Substitutions in a minibinder against a bacterial DUF2249 domain-containing protein

The site on this bacterial DUF2249 domain-containing protein posed a mixed chemical problem. Its largely helical surface placed nonpolar methionine, leucine and proline side chains beside charged groups and asparagine amides, which are costly to remove from water unless they find new partners. A 90-residue minibinder was modelled against it, making contact mainly through two helices. All structures and binding outcomes described here were computed, and none was measured.

Target sequence: MSAGGAGKPLEIFETIDARGWEPPQPMMRVLDTLERLPRGKKVIMLLHCEPRPLFRVLKNNSFDYRCRFVPDGHFEITIWHYADTLATSADLD

Starting binder sequence: SEKFYALFEVFKEALEFLPKNDKDLFEFFKEAFFAFLGAYVQPPEESKILLKKLAEKLEKGKERIGKAKNPEARKRGFEWADKLKKIALQ

Predicted structure:
């Protein structure tokens, strides 16, 4: 599908290390980046706090995400177009 | 969503300009920005109510905008508030 080969992970478009940033900078940066995010690619963002309001906003704008807490005390959020989730699922079928 | 990104683009312009040009208005538009995000966390019925409250906050904020000493911040502050209010109520 979007990757042309089965099982290929999404390529990183941009990594945003927003640990230590003051509000509203992390939200502004990630939303701005997502406006430019091509199909088949993902964004990674690092934060010290879980950005709970972001997740509903992402779903409402056709993005999907994964949030992982890493042992050193920060969150790693991975974001991609929801259509790529559907395409990936279809590939796995 | 088209409406979501229309609002975001206006907030982006304001929040990029204001930190260097009027810190009091920066704080006001930051408050409004998070109210905007909060509206889009809620189910549609509550979201509509919160966007209406955002429009009220923006209108009331014109008093604060009018006190800005920087003429460009004052002028653009009114423009941003009117644009945001109009979009929020659509």
């Amino acid at each position: 599908m979007s990757a042309g080969g089965a099982g290929k992970p999404l390529e990183i478009f941009e990594t945003i290390d927003a640990r230590g940033w003051e509000p509203p900078q992390p939200m502004m940066r990630v939303l701005d980046t997502l406006e430019r995010l091509p199909r088949g690619k993902k964004v990674i963002m690092l934060l010290h706090c879980e950005p709970r309001p972001l997740f509903r906003v992402l779903k409402n704008n056709s993005f999907d995400y994964r949030c992982r807490f890493v042992p050193d005390g920060h969150f790693e959020i991975t974001i991609w177009h929801y259509a790529d989730t559907l395409a990936t699922s279809a590939d796995l079928d | 969503s088209e409406k979501f990104y229309a609002l975001f683009e206006v907030f982006k312009e304001a929040l990029e300009f204001l930190p260097k040009n009027d810190k009091d208005l920066f704080e006001f538009f930051k408050e409004a920005f998070f109210a905007f995000l909060g509206a889009y966390v809620q189910p549609p019925e509550e979201s509509k109510i919160l966007l209406k409250k955002l429009a009220e906050k923006l209108e009331k904020g014109k008093e604060r905008i009018g006190k800005a000493k920087n003429p460009e911040a004052r002028k653009r502050g009114f423009e941003w508030a009117d644009k945001l209010k109009k979009i929020a109520l659509q």

Each variant was made from, and compared with, the best design up to that point, called the template. The starting binder was the initial template.

1. F4H replaced Phe4 in the binder's first helix, which rested against target Leu31, Val57 and Asn61. Upon this substitution, the complex was predicted to form far less readily. No reliable bound arrangement emerged, so the histidine's contacts could not be assigned. A polar imidazole was probably a poor match for the leucine and valine that the phenyl ring had covered. The template kept Phe4.

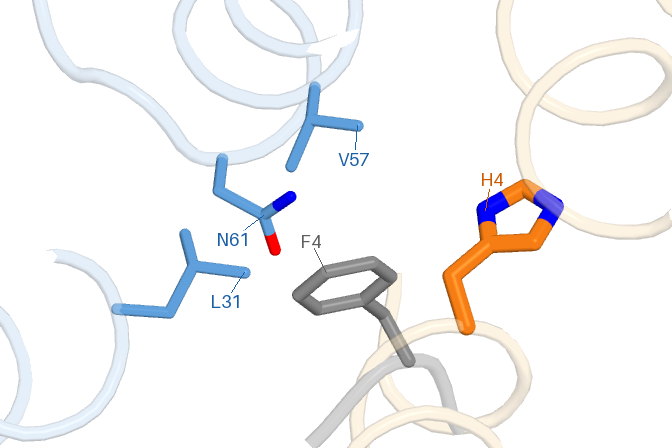
F4H is shown with the old side chain in gray, the new one in orange, and target Leu31, Val57 and Asn61 in blue. The close-ups each come from a single predicted structure, whose polar contacts are dashed; some don't hold up in repeat predictions, and the text doesn't count them.

2. E9R reversed the charge of binder Glu9, a first-helix residue close to target Asp32 and Glu35. The substitution was predicted to leave the binder better able to bind the target. Arg9 formed a salt bridge with Glu35, while binder Phe34 lost contact with target Pro23. Exchanging repulsion for attraction at this acidic patch likely explained the gain. This variant became the template.

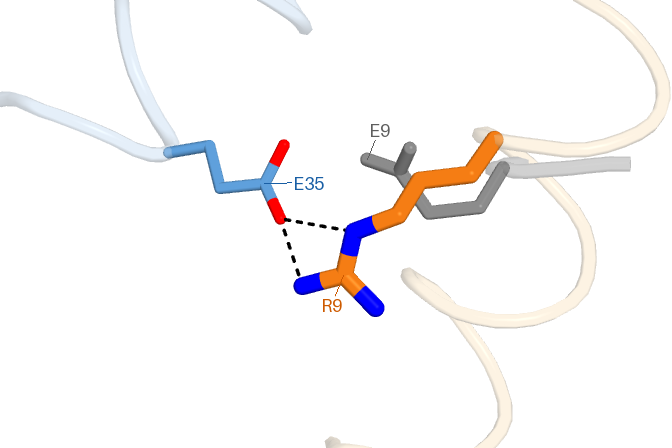
E9R is shown beside target Glu35.

3. R9G and E16R were combined in the first helix, where Arg9 paired with target Glu35 and Glu16 only grazed target Met28. Together they made predicted binding weaker. Gly9 had no persistent target contact, whereas Arg16 formed a salt bridge with target Asp32. Binder Lys12 gained a bridge to Glu35, and binder Phe34 regained target Pro23. These additions may not have offset the loss of Arg9 or glycine's tendency to destabilize helices, but the two substitutions were not separated. Neither was retained.

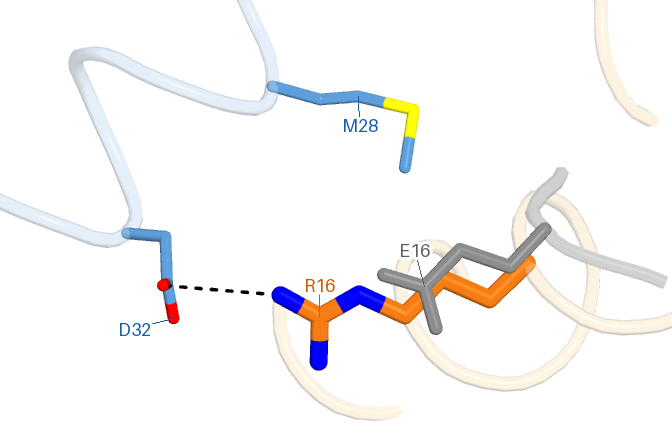
E16R is shown with target Met28 and Asp32.

4. Y5W enlarged the first-helix residue Tyr5, which lay against target Glu35. Adding it to the binder was expected to make binding much tighter. Trp5 kept that contact and also reached target Leu31 and Leu34. The broader indole ring probably covered nonpolar surface that tyrosine had left exposed. Y5W joined E9R in the template.

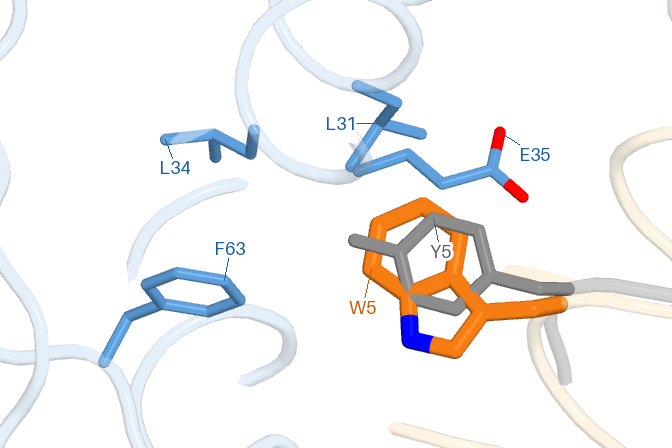
Y5W is shown with target Leu31, Leu34, Glu35 and Phe63.

5. Y40A and V41A shortened two side chains at the end of the binder's second helix. Tyr40 had made a backbone hydrogen bond with target Asn60, and Val41 had leaned on target Arg56. The predicted change in binding was an increase. Ala40 preserved the bond, and binder Ala41 and Gln42 formed further backbone hydrogen bonds with Asn60. Smaller side chains may have let this segment settle closer to the target, although neither substitution could be credited alone. Both entered the template.

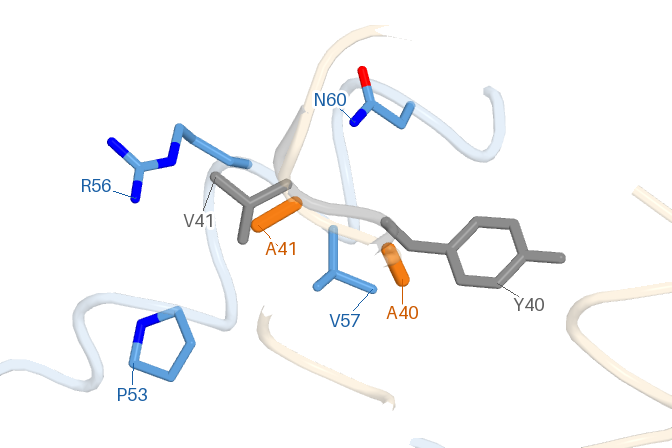
Y40A and V41A are shown with target Pro53, Arg56, Val57 and Asn60.

6. K30S and A41S introduced serines into the second helix, where Lys30 contacted target Pro24 and Ala41 made its backbone bond with target Asn60. In terms of predicted binding, the variant was essentially unchanged. Ser30 only brushed Pro24, and Ser41 made faint contact with target Pro53, Arg56, Val57 and Asn60. Neither original interaction appeared indispensable. The template stayed as it was.

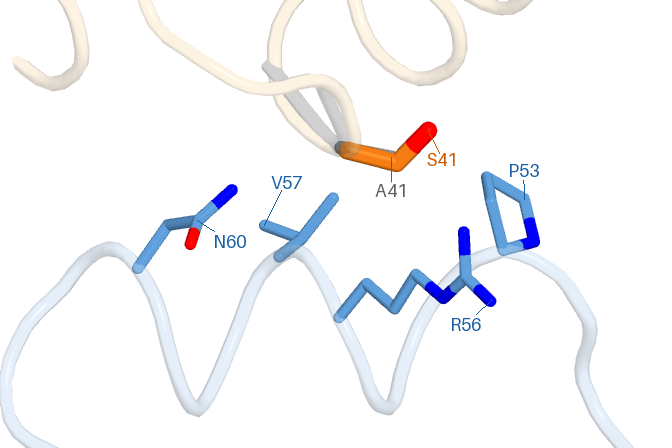
A41S is shown with target Pro53, Arg56, Val57 and Asn60.

7. K30S alone shortened the binder lysine that lay against target Pro24. Upon this substitution, the complex was predicted to form about as readily. Ser30 again scarcely reached the proline, suggesting that the lysine's contact with this target loop contributed little. The substitution was not carried forward.

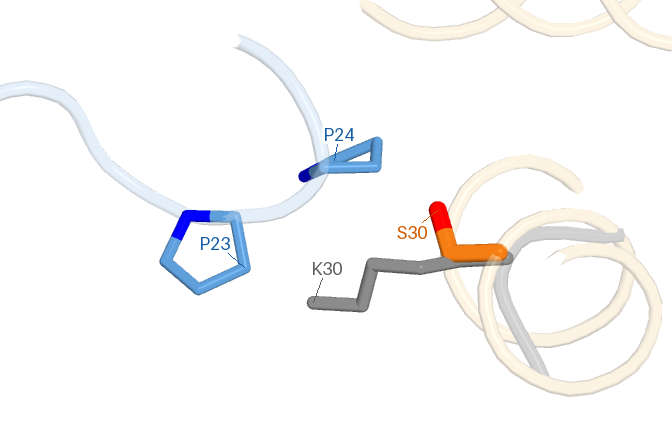
K30S is shown with target Pro23 and Pro24.

8. W5Y and A41T altered both binding helices. In the template, Trp5 contacted target Leu31, Leu34, Glu35 and Phe63, and Ala41 had its backbone bond with target Asn60. The pair was predicted to leave the binder far less able to bind. Tyr5 retained only Glu35, while Thr41 rested on target Pro53 and Arg56 in place of the hydrogen bond. Binder Gln42 also lost its bond with Asn60, and binder Lys12 lost contact with target Met28. Given variant 4, removing the indole probably contributed, and the branched threonine may have added to the cost by displacing the helix end. Both were discarded.

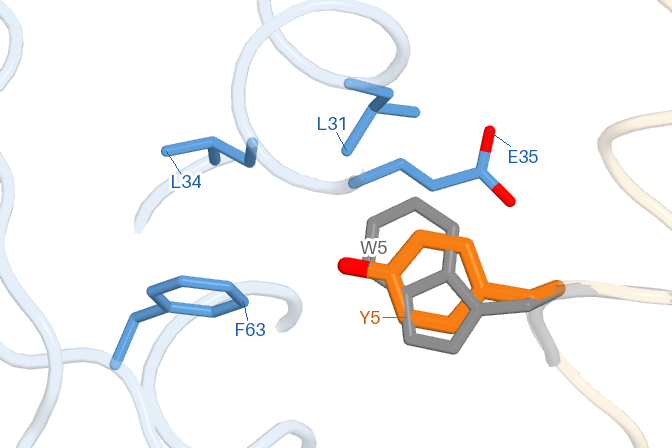
W5Y is shown with target Leu31, Leu34, Glu35 and Phe63.

9. F26L and L37I exchanged nonpolar residues in the second helix, where Phe26 touched target Pro24 and Leu37 touched target Met27. They made no appreciable difference to computed binding. Leu26 had no lasting target contact, Ile37 reached both Met27 and target Pro53, and binder Ala41 lost its bond with target Asn60. These changes may have been minor or may have cancelled out. The template was retained.

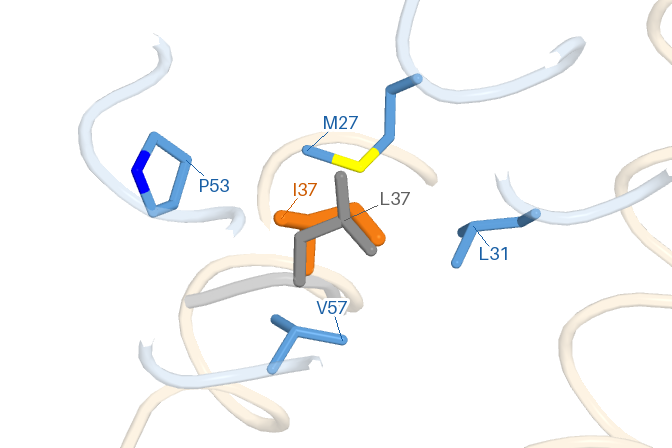
L37I is shown with target Met27, Leu31, Pro53 and Val57.

10. F4S removed the binder ring that covered target Leu31, Val57 and Asn61. Introducing it was expected to make binding weaker. Ser4 kept only a marginal contact with Asn61. As with histidine, lost nonpolar packing was the likely cause, although the contacts did not explain why histidine had fared worse on its earlier template. Phe4 was kept.

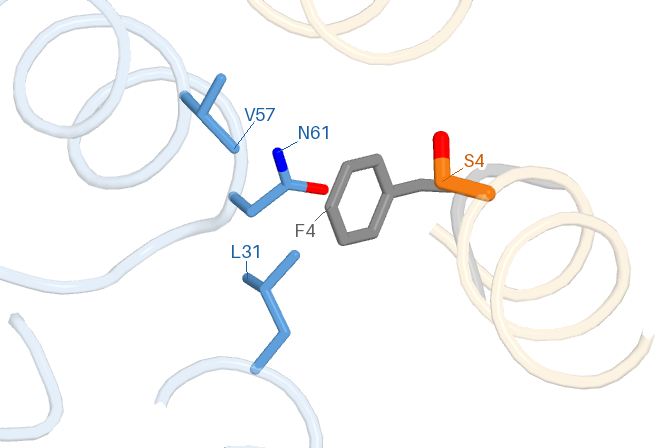
F4S is shown with target Leu31, Val57 and Asn61.

11. E16I and A41S replaced binder Glu16, which had no consistent target contact in this template, and binder Ala41, which made a backbone bond with target Asn60. The predicted change in binding was negligible. Ile16 grazed target Met28 and Ser41 kept the backbone bond, while binder Lys12 lost its packing against Met28 and target Asp32. The isoleucine probably sat too far out to bury much surface. Neither substitution was adopted.

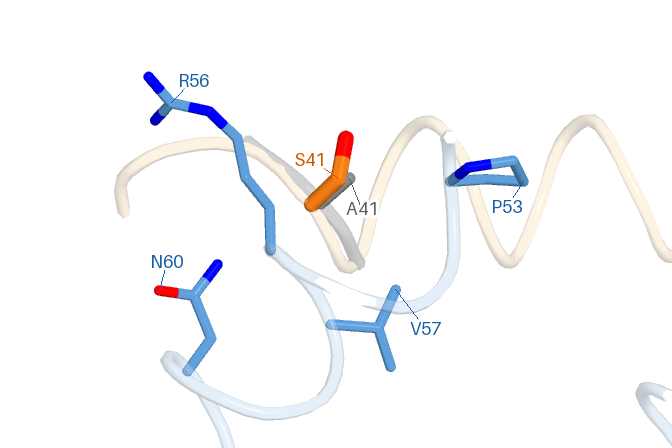
A41S is shown near target Pro53, Arg56, Val57 and Asn60.

12. K23P and K30T replaced two second-helix lysines, of which Lys23 had no stable target contact and Lys30 touched target Pro24. In modelled binding, the variant was about level with the template. Binder Pro23 likewise found no partner, and Thr30 maintained the contact with target Pro24. Proline may have been tolerated because it lay near the start of the helix, where it is usually least disruptive. The template was unchanged.

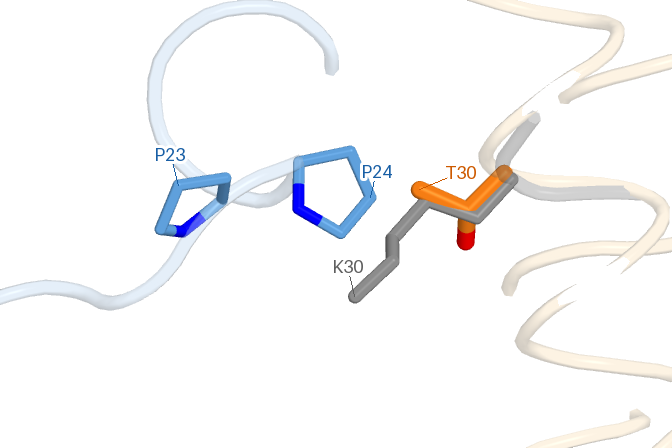
K30T is shown with target Pro23 and Pro24.

13. F33Q replaced Phe33 in the second helix, whose ring lay against target Pro24, Met27 and Met28. Upon this substitution, the complex was predicted to form far less readily. Gln33 retained only Met28. Binder Leu37 gained contact with that methionine, but binder Lys12 and Leu15 lost it, and Lys12 no longer packed against target Asp32. A flexible, polar amide apparently could not fill this nonpolar patch or support the packing around it. Phe33 was kept.

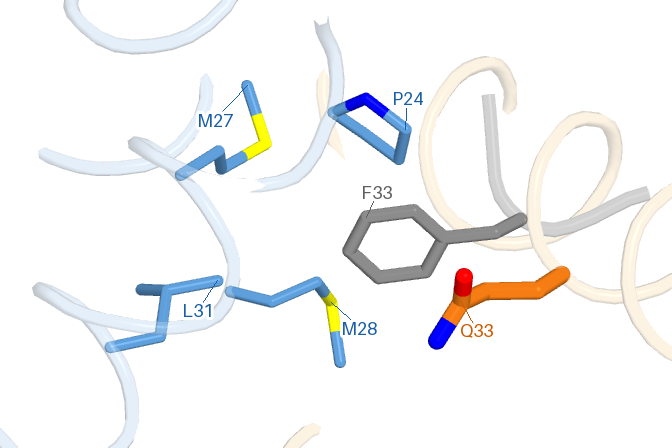
F33Q is shown with target Pro24, Met27, Met28 and Leu31.

14. S1N and A40S changed the binder's N-terminal Ser1 and second-helix Ala40, which made backbone hydrogen bonds with target Asn61 and Asn60, respectively. The pair was predicted to leave the binder about as able to bind. Asn1 only skimmed Asn61, Ser40 preserved the bond with Asn60, and binder Lys12 lost contact with target Met28. The terminal bond probably mattered little, and serine seemed small enough for position 40. Neither was carried forward.

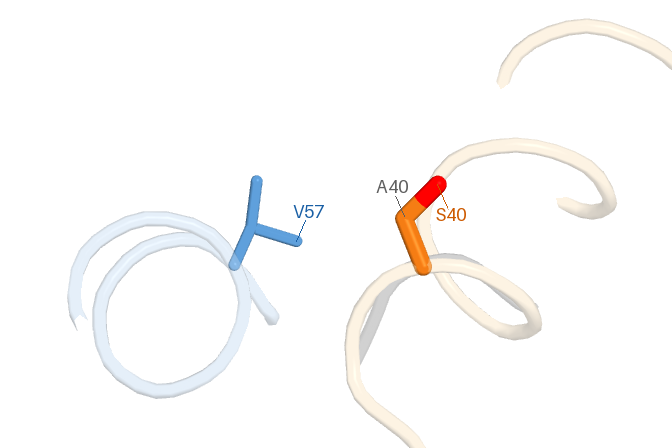
A40S is shown beside target Val57.

15. Q42R placed a positive charge in the loop after the second helix, where Gln42 made a backbone bond with target Asn60. It made computed binding essentially no different. Arg42 formed the same bond, consistent with an interaction that depended little on the side chain. The template kept Gln42.

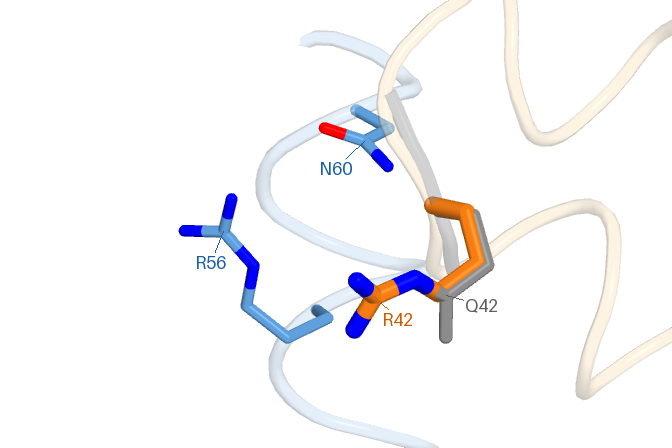
Q42R is shown with target Arg56 and Asn60.

16. G38F put an aromatic ring at second-helix Gly38, which had no sustained target contact. Adding it to the binder was expected to leave binding about the same. Phe38 touched target Pro53 only lightly, so the ring probably covered too little of the target to help. It was not adopted.

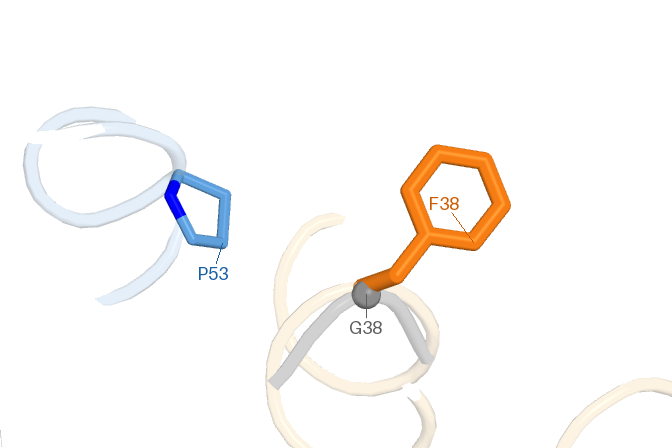
G38F is shown beside target Pro53.

The best design overall was variant 5, which carried Y5W, E9R, Y40A and V41A. It was predicted to bind far better than the starting binder, and its interface was modelled with confidence.

Final binder sequence: SEKFWALFRVFKEALEFLPKNDKDLFEFFKEAFFAFLGAAAQPPEESKILLKKLAEKLEKGKERIGKAKNPEARKRGFEWADKLKKIALQ

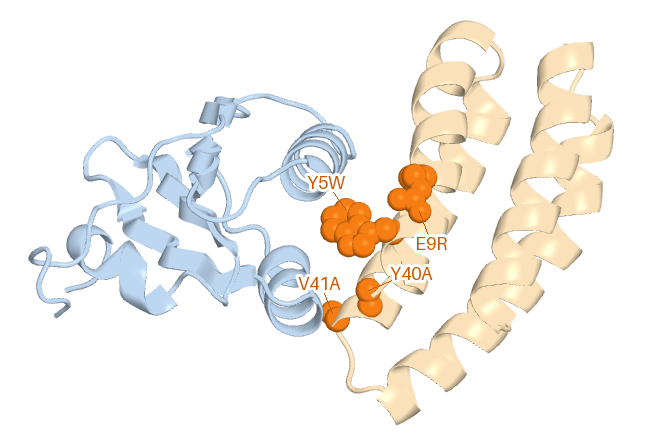
The final complex is shown with the target in pale blue, the binder in pale orange, and side chains that differ from the start as orange spheres.

The predictions favored large aromatic side chains over the target's nonpolar surface: binder Phe4 against target Leu31 and Val57, binder Trp5 against target Leu31, Leu34 and Phe63, and binder Phe33 against target Pro24, Met27 and Met28. Binder Phe8, Leu15 and Phe34 extended this face but were never varied. Opposite target Asp32 and Glu35, the models preferred positive charge, supplied by binder Arg9 alongside the unvaried Lys12. Small residues at binder positions 40 and 41 were favored as a pair, probably because they allowed backbone hydrogen bonding with target Asn60.

The predictions argued against polar replacements at binder positions 4 and 33, the smaller tyrosine at position 5, and an acid at position 9. Glycine at 9, arginine at 16 and threonine at 41 appeared only in disfavored pairs, so their individual effects remained uncertain. The substitutions tried at positions 1, 23, 26, 30, 37, 38 and 42 were tolerated but brought no predicted gain.